The target was the Imm26 family immunity protein from Amycolatopsis sp. CA-230715.

Target sequence: MPGLVVLVPREIGVYNVARLSNDVSVEFYDLTVTEIRPVSEVEIREAIMLFKISVNKRALKSGSWPVVGKLPLTDEEKTVKDILFTQDSLSGKISKYIYDPVTKQSLESPATAEEVADLEAVAVWDPTHVEERLRDHYAGRRNKWVEHFRPK

Starting binder sequence: NNSLEESIKKIRKIAEHLYDMYKEGKSEEELLEEIEFLKMQYGNNERIMKFLEELQRKIKEEGPEIIAFVLGN

Predicted structure:
């Protein structure tokens, strides 16, 4: 459900704030809390977004990512497209991938590695790999899954 | 029907890739890690996901040699 605000365990008793965006993606913020509590709109609006990716919703259903509130999407936010890339694992061909949450349709176009270097790959992340990614980020470590996805 | 055919073609290519890794001597850990990566890459394709989950389970239960039996000629 778009707009749900969830806490993502990073370390024991330490959480990052995330928010369900469109019907596909989740936004993960540089916003840490040390207790399970509601998170204000101001805190979210002022936070820097670390990354925006699709995640297996098992973490929400199991409760391992607690829901602590809802910040409904604005009309503008509902129209924001996801700009990603794909790379065929056999041919190596790279495409820019644009998902439109209004039409629920995607477009692909050929691209170079340089053009997509800063984009996320089309993927559905396992929640435990997201938690590891967050830990690696704050430790200054390279995340192995981010490295696996890097355009080649 | 067209979507089924495309998924089957992709499964065959994924199987060839994993079999090649096995023939090159990749360890069980390396093979399982690649399968985890592929599950994320194809997480929106239910048929590919079921194939990968079943293969991952078999490797964990029976060892990587099952790849030669299941995916080999």
């Amino acid at each position: 459900m778009p707009g749900l605000v969830v806490l993502v365990p990073r370390e024991i008793g330490v959480y990052n704030v995330a928010r369900l965006s469109n019907d596909v993606s989740v936004e993960f913020y540089d916003l840490t809390v040390t207790e399970i509590r509601p998170v204000s709109e101001v805190e979210i609006r002022e936070a820097i977004m670390l990354f925006k990716i699709s995640v297996n919703k098992r973490a929400l259903k199991s409760g391992s990512w607690p829901v602590v509130g809802k910040l409904p999407l604005t009309d503008e936010e509902k129209t924001v497209k996801d700009i990603l890339f794909t790379q065929d694992s056999l041919s190596g061909k790279i495409s820019k991938y644009i998902y439109d949450p209004v039409t629920k349709q995607s477009l692909e176009s050929p691209a170079t590695a340089e053009e997509v270097a800063d984009l996320e790959a089309v993927a559905v992340w396992d929640p435990t790999h997201v938690e590891e990614r967050l830990r690696d980020h704050y430790a200054g470590r390279r995340n192995k899954w981010v490295e696996h996805f890097r355009p080649k | 029907n067209n979507s089924l055919e495309e998924s089957i073609k992709k499964i065959r290519k994924i199987a060839e890739h994993l079999y090649d890794m096995y023939k090159e001597g990749k360890s069980e850990e390396e093979l399982l890690e690649e399968i985890e990566f592929l599950k994320m890459q194809y997480g929106n394709n239910e048929r590919i996901m079921k194939f990968l989950e079943e293969l991952q389970r078999k490797i964990k239960e029976e060892g990587p040699e099952i790849i030669a039996f299941v995916l080999g000629n």

All structures and binding effects here are computed predictions that only experiments could confirm.

## Design 1: E36V/F37Q

Per the model, binding after E36V/F37Q fell far below the baseline, the starting binder. In the binder's second helix, Glu36 had hydrogen-bonded to target His129 and rested against Trp145, while Phe37 lay against target Trp145, His148 and Phe149. Valine cannot make that bond and glutamine is polar, so either change could explain why no reliable complex emerged.

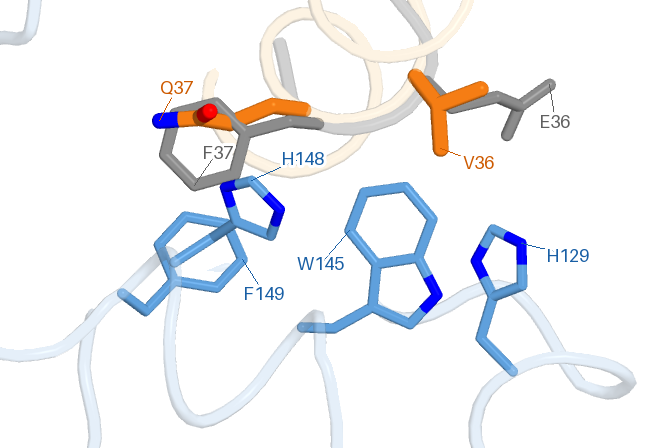
E36V/F37Q near target His129, Trp145, His148 and Phe149, with old side chains in gray, new ones in orange and target residues in blue. Dashes in these pictures mark polar contacts in a single prediction; some don't hold up in repeat predictions, and the text doesn't count them.

## Design 2: R12K/I48V

Taken as a pair, R12K/I48V appeared binding-neutral in the prediction. These conservative changes, in the first and third helices, made no lasting target contact before or after. Binder Lys10 lost its salt bridge to target Asp88, suggesting that this bridge contributed little.

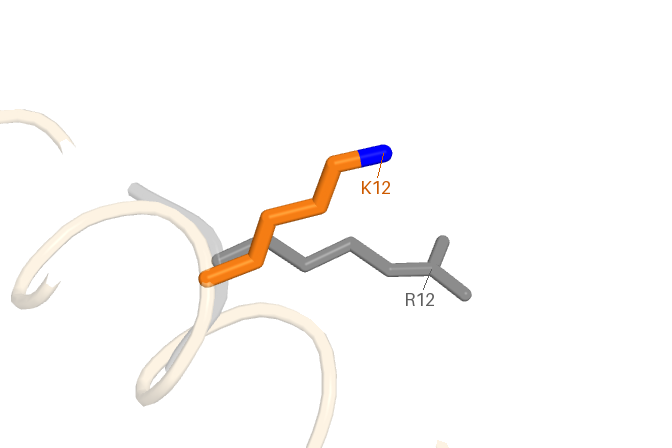
R12K, with no target residue near enough to draw.

## Design 3: K13I/E36Q/F37M/Q41H

Against the target, K13I/E36Q/F37M/Q41H was predicted to perform far worse than the baseline. Its placement was too uncertain to read contacts from. The changes removed the charge of binder Glu36 and the ring of Phe37, and also replaced Lys13, which had leaned on target Leu90, and the loosely engaged Gln41. No single cause could be separated out.

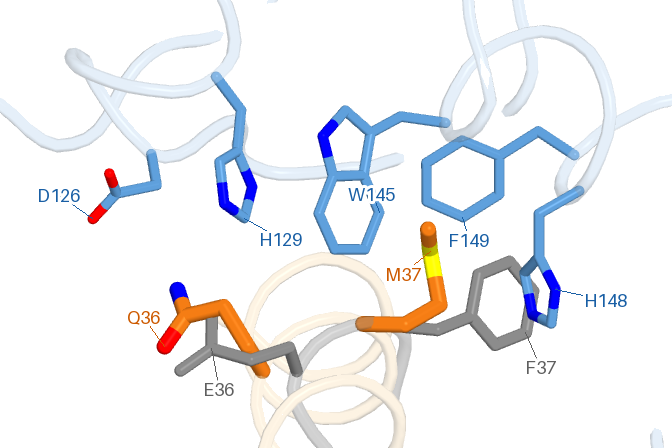
E36Q and F37M with target Asp126, His129, Trp145, His148 and Phe149.

## Design 4: E33I/M40I

The E33I/M40I variant, modelled with the target, seemed a much weaker binder than the baseline and had no dependable binding position. Binder Glu33 had formed a salt bridge with target Lys144. Met40, further along the second helix, had nestled among target Val124, Trp125, His129, Trp145 and Phe149, with a backbone-to-backbone hydrogen bond to Val124. Shorter, branched isoleucine may have fitted that site poorly, though the salt bridge was removed too.

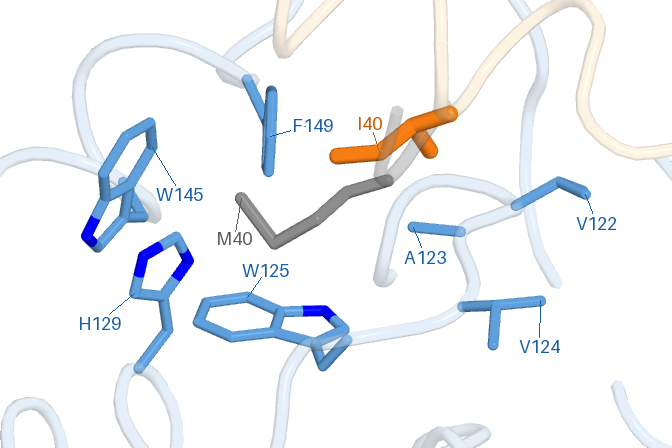
M40I among target Val122, Ala123, Val124, Trp125, His129, Trp145 and Phe149.

## Design 5: E33M/E36Y

With E33M/E36Y, predicted binding got much worse. The model could not place the binder with confidence. Both glutamates had flanked target Trp145, with Glu33 reaching target Lys144 and Glu36 reaching His129. Losing these polar links, or crowding the site with tyrosine, may have been responsible.

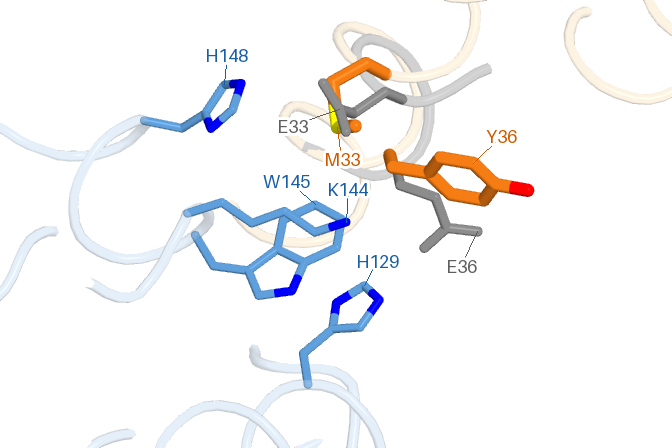
E33M/E36Y beside target His129, Lys144, Trp145 and His148.

## Design 6: K10R/E34I/E36Y/F37Y

Per the model, K10R/E34I/E36Y/F37Y moved binding sharply downward from the baseline. No trustworthy complex resulted. Arginine kept the charge at binder position 10, and Glu34 had only grazed target His148. The neighboring tyrosines were likelier causes, since they replaced Glu36's link to target His129 and added a hydroxyl against the target's aromatic patch.

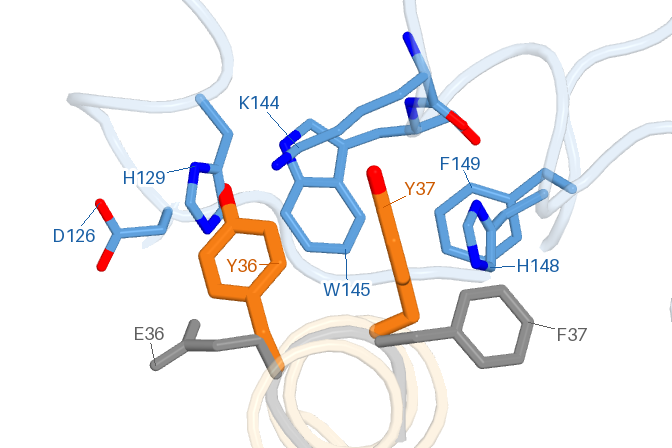
E36Y and F37Y, overlaid on the earlier design's pose, with target Asp126, His129, Lys144, Trp145, His148 and Phe149.

## Design 7: Q41R/R47K

Together, Q41R/R47K appeared to leave computed binding about where it was. Binder Gln41, in the second helix, had brushed target Gln87, Ser89, Val122, Ala123 and Phe149. Arginine there donated a hydrogen bond to the backbone of target Gln87, without evident benefit. Binder position 47 stayed out of contact.

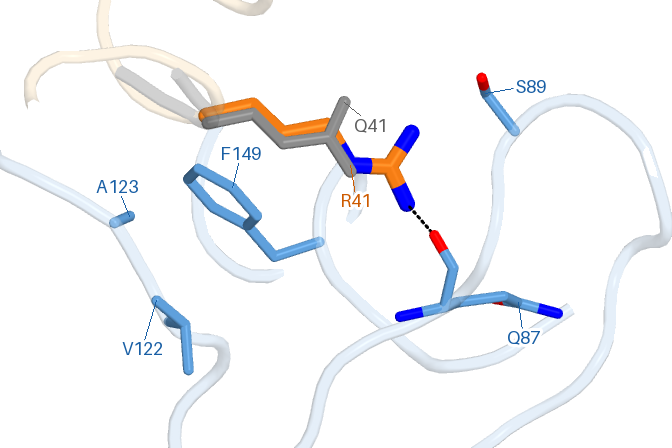
Q41R near target Gln87, Ser89, Val122, Ala123 and Phe149.

## Design 8: M40W/Q41S

Against the target, M40W/Q41S performed far worse than the baseline in the model. The binder found no convincing position. Rigid tryptophan was probably too bulky for the space that flexible Met40 had filled between target Val124, Trp125 and Trp145, although the shortening of binder residue 41 may also have mattered.

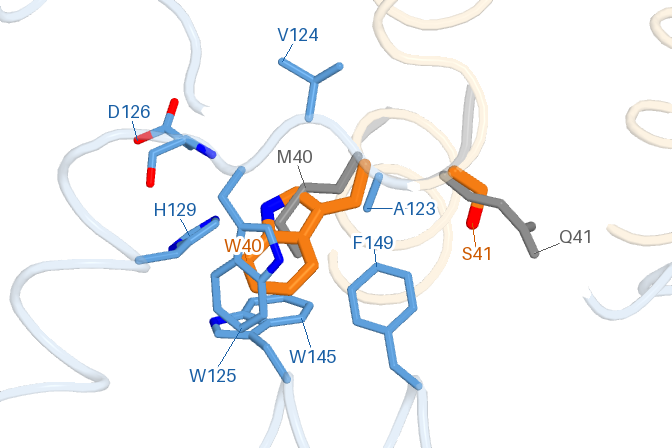
M40W/Q41S, overlaid on the earlier design's pose, with target Ala123, Val124, Trp125, Asp126, His129, Trp145 and Phe149.

## Design 9: K13R/Q41K

Modelled in complex, K13R/Q41K seemed a stronger binder and became the baseline. Binder Lys41 hydrogen-bonded to target Ser89 and the Gln87 backbone, where glutamine had made only glancing contact. Arg13, in the first helix, rested on target Leu90 as lysine had.

Elsewhere, binder Lys10 lost its bridge to target Asp88, and Glu36 settled against target His129 while nearing the like-charged Asp126. Lysine's amino group plausibly suited the target's polar oxygens, but its effect was not separated from that of Arg13.

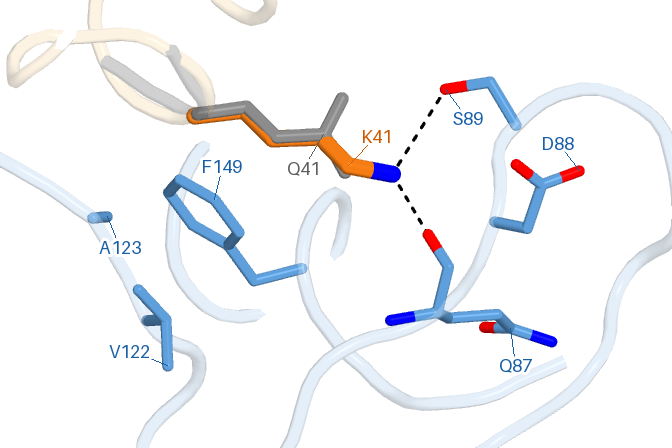
Q41K with target Gln87, Asp88, Ser89, Val122, Ala123 and Phe149.

## Design 10: E16R/E34Q

When it came to E16R/E34Q, predicted binding stayed about level with the baseline. Binder Glu34 had been hydrogen-bonding to target His148, which glutamine merely skimmed. Arg16 gave up glutamate's faint contact with target Leu90. Neither interaction seemed essential.

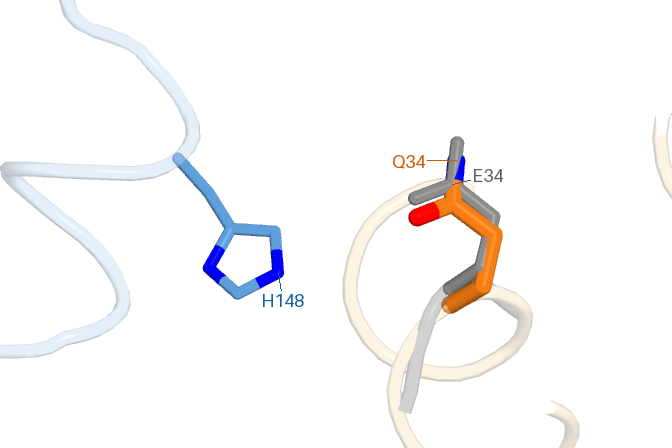
E34Q beside target His148.

## Design 11: E34Y/K41P

Per the model, binding after E34Y/K41P dropped far below the baseline, and the complex became uncertain. Proline could not replace binder Lys41's hydrogen bonds to target Gln87 and Ser89, and probably distorted the helix next to Met40. Tyr34 also added bulk where glutamate had bonded to target His148.

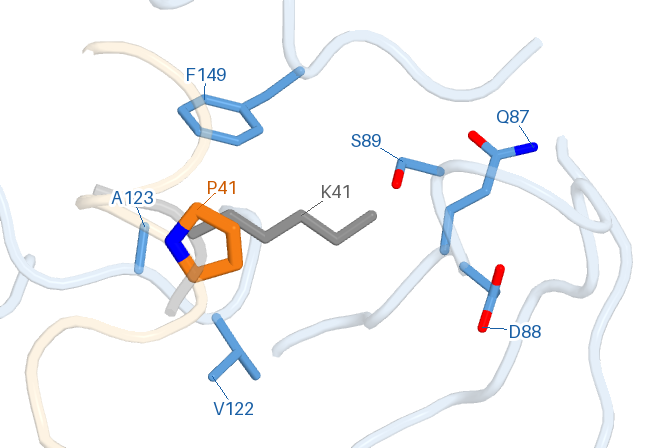
K41P near target Gln87, Asp88, Ser89, Val122, Ala123 and Phe149.

## Design 12: E33F/N44F

Taken together, E33F/N44F appeared to favor binding in the model, and both changes entered the baseline. Binder Phe33 traded the salt bridge with target Lys144 for packing against Lys144, Trp145 and His148. In the loop after the second helix, Asn44 had scarcely reached target Val124, whereas Phe44 lay against target Val24, Ser54, Val122, Ala123 and Val124. Either ring could have helped by covering nonpolar surface.

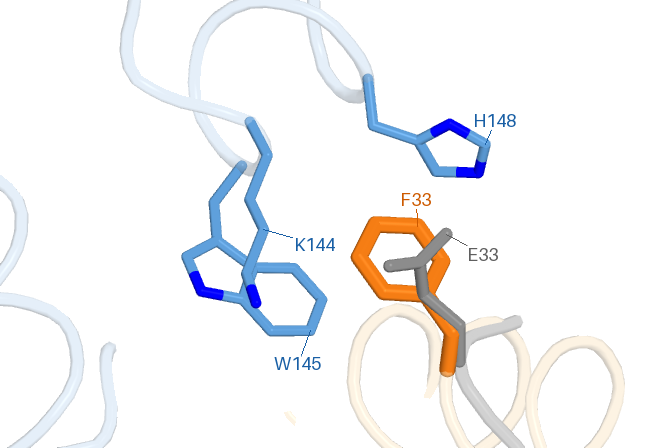
E33F with target Lys144, Trp145 and His148.

## Design 13: K10Q/F37A/N45D/M49V

Against the target, K10Q/F37A/N45D/M49V was predicted to outperform the baseline, and all its changes were carried forward. Binder Ala37 still touched target Trp145, His148 and Phe149, so the ring had been dispensable in this setting. Positions 10, 45 and 49 had no persistent target contact before or after, and binder Phe44 drew away from target Val122. Alanine may have let the helix sit more comfortably, but the contacts did not explain the gain.

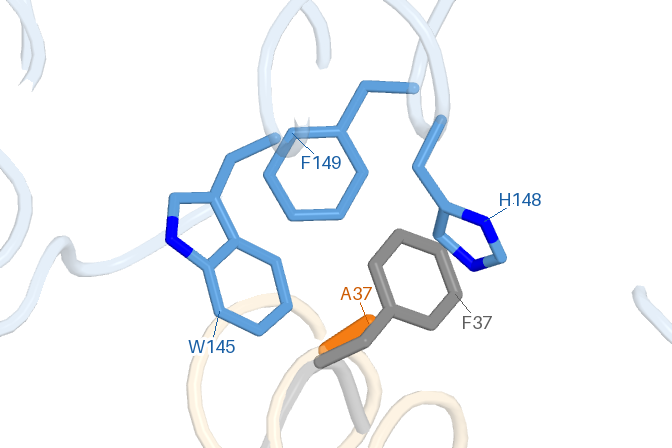
F37A facing target Trp145, His148 and Phe149.

## Design 14: A37I/F44E

The A37I/F44E variant, as modelled, seemed a weaker binder than the baseline. Binder Ile37 met the same target residues as alanine: Trp145, His148 and Phe149. Glu44 lay against target Val124, which Phe44 by then only brushed. A branched side chain in the helix or a charge beside valine may have been unfavorable, but the contacts did not settle which.

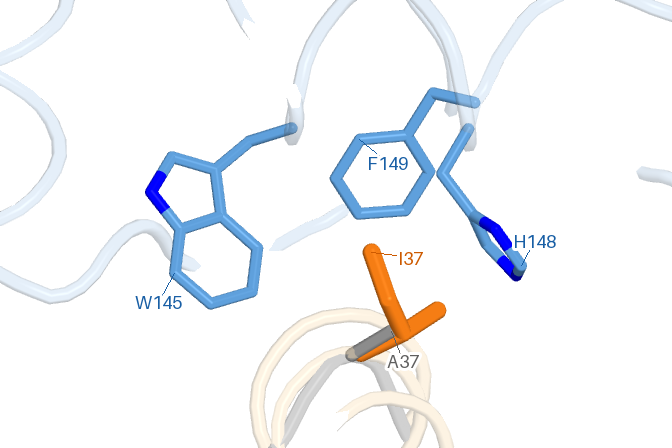
A37I facing target Trp145, His148 and Phe149.

## Design 15: H17N/F33W

With H17N/F33W, computed binding got worse than the baseline's. Binder His17, in the first helix, had rested on target Ser89 and Leu90, and asparagine lost that contact. Trp33 kept phenylalanine's partners, target Lys144, Trp145 and His148. Binder Glu16 also slipped off target Leu90, and Ala37 off Phe149. The smaller residue 17 or the larger ring at 33 may have loosened the fit.

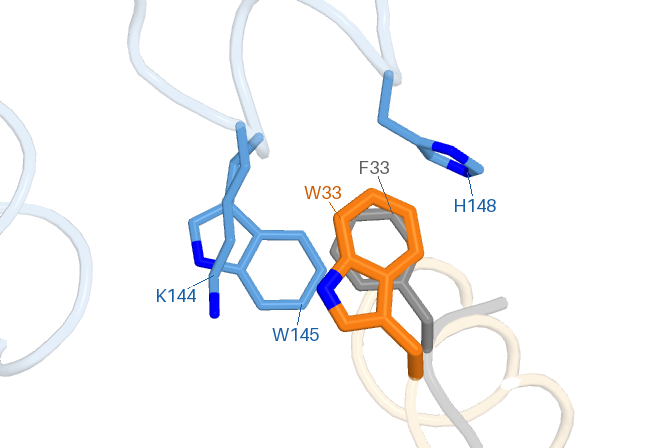
F33W with target Lys144, Trp145 and His148.

## Design 16: E16D/F33Y/E36L/K41R

Per the model, E16D/F33Y/E36L/K41R sent binding far below the baseline. Binder Leu36 stayed on target Trp145 but lost the hydrogen bond and packing with His129. Arg41 lay against target Phe149 instead of bonding to Gln87 and Ser89. Binder Asp16 no longer reached target Leu90, and Ala37 left Phe149. Tyr33 kept its packing and added a hydrogen bond to the target's Lys144 backbone, which apparently could not offset the combined losses.

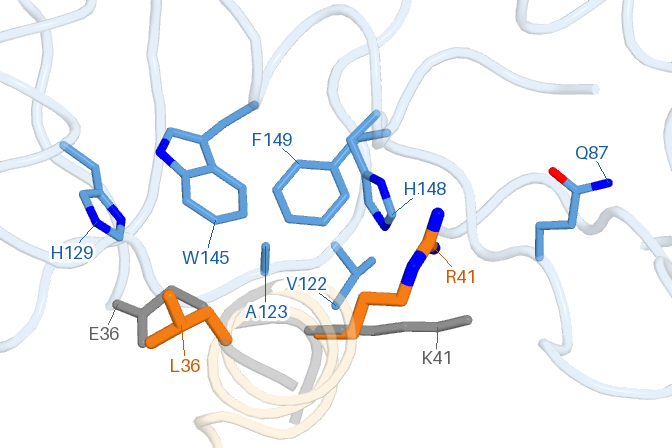
E36L and K41R with target Gln87, Val122, Ala123, His129, Trp145, His148 and Phe149.

## Design 17: R13N/D20W

As a pair, R13N/D20W appeared binding-neutral in the model. In the baseline, binder Arg13 had a salt bridge to target Asp88 and lay against Leu90, while asparagine only grazed both. Trp20 found no stable partner where aspartate had skimmed target Leu90, and binder His17 lost Leu90 too. This edge of the interface seemed forgiving.

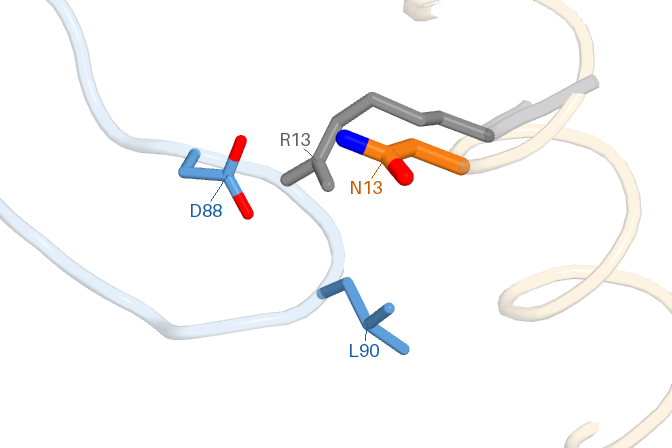
R13N near target Asp88 and Leu90.

## Design 18: S27T/E65R

Against the target, S27T/E65R performed on par with the baseline in the prediction. Neither binder position, 27 in a loop or 65 in the fourth helix, engaged the target before or after, which probably explained why even a charge reversal mattered little.

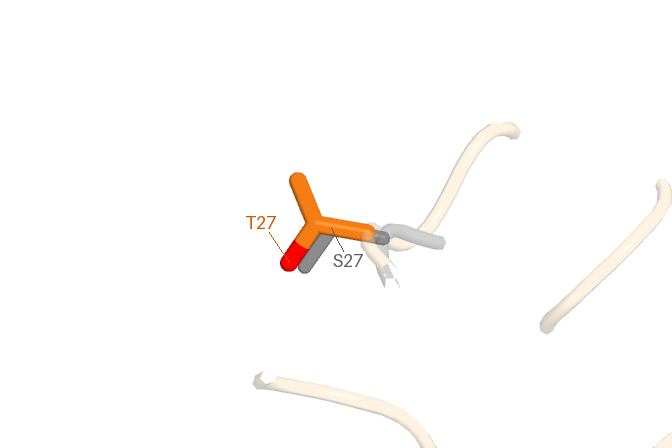
S27T, with no target residue within drawing range.

## The final binder

Design 13 was the best overall, with a confidently modelled interface and predicted binding far better than the start. It carried K10Q/K13R/E33F/F37A/Q41K/N44F/N45D/M49V.

Final binder sequence: NNSLEESIKQIRRIAEHLYDMYKEGKSEEELLFEIEALKMKYGFDERIVKFLEELQRKIKEEGPEIIAFVLGN

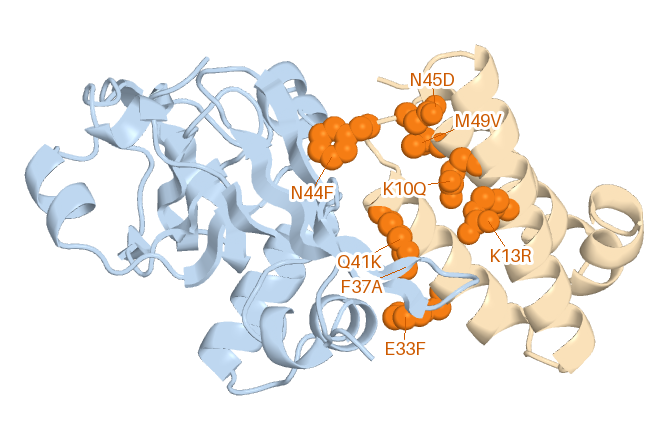
The whole final complex, with the target in pale blue, the binder in pale orange and side chains differing from the start as orange spheres.

The predictions favored a binder whose second helix covered the target's Trp145, His148 and Phe149. They favored flexible methionine at binder position 40, beside target Val124 and Trp125, and glutamate at 36, bonded to target His129. Every design replacing either fared far worse, though always with other changes present.

Around that core, the preferred binder side chains were phenylalanine at 33 against target Lys144 and Trp145, small alanine at 37, and lysine at 41 for target Gln87 and Ser89. Each arrived with other changes, so none earned sole credit. Binder Phe44 also came with a gain but ended with little contact. The binder's Arg13, Glu16 and His17 near target Leu90, and Glu34 at target His148, made more peripheral contacts.

The predictions argued against branched or bulky replacements for binder Met40, giving up Glu36, and proline at 41. More tentatively, they disfavored larger rings at 33, asparagine at 17, and isoleucine at 37 combined with glutamate at 44.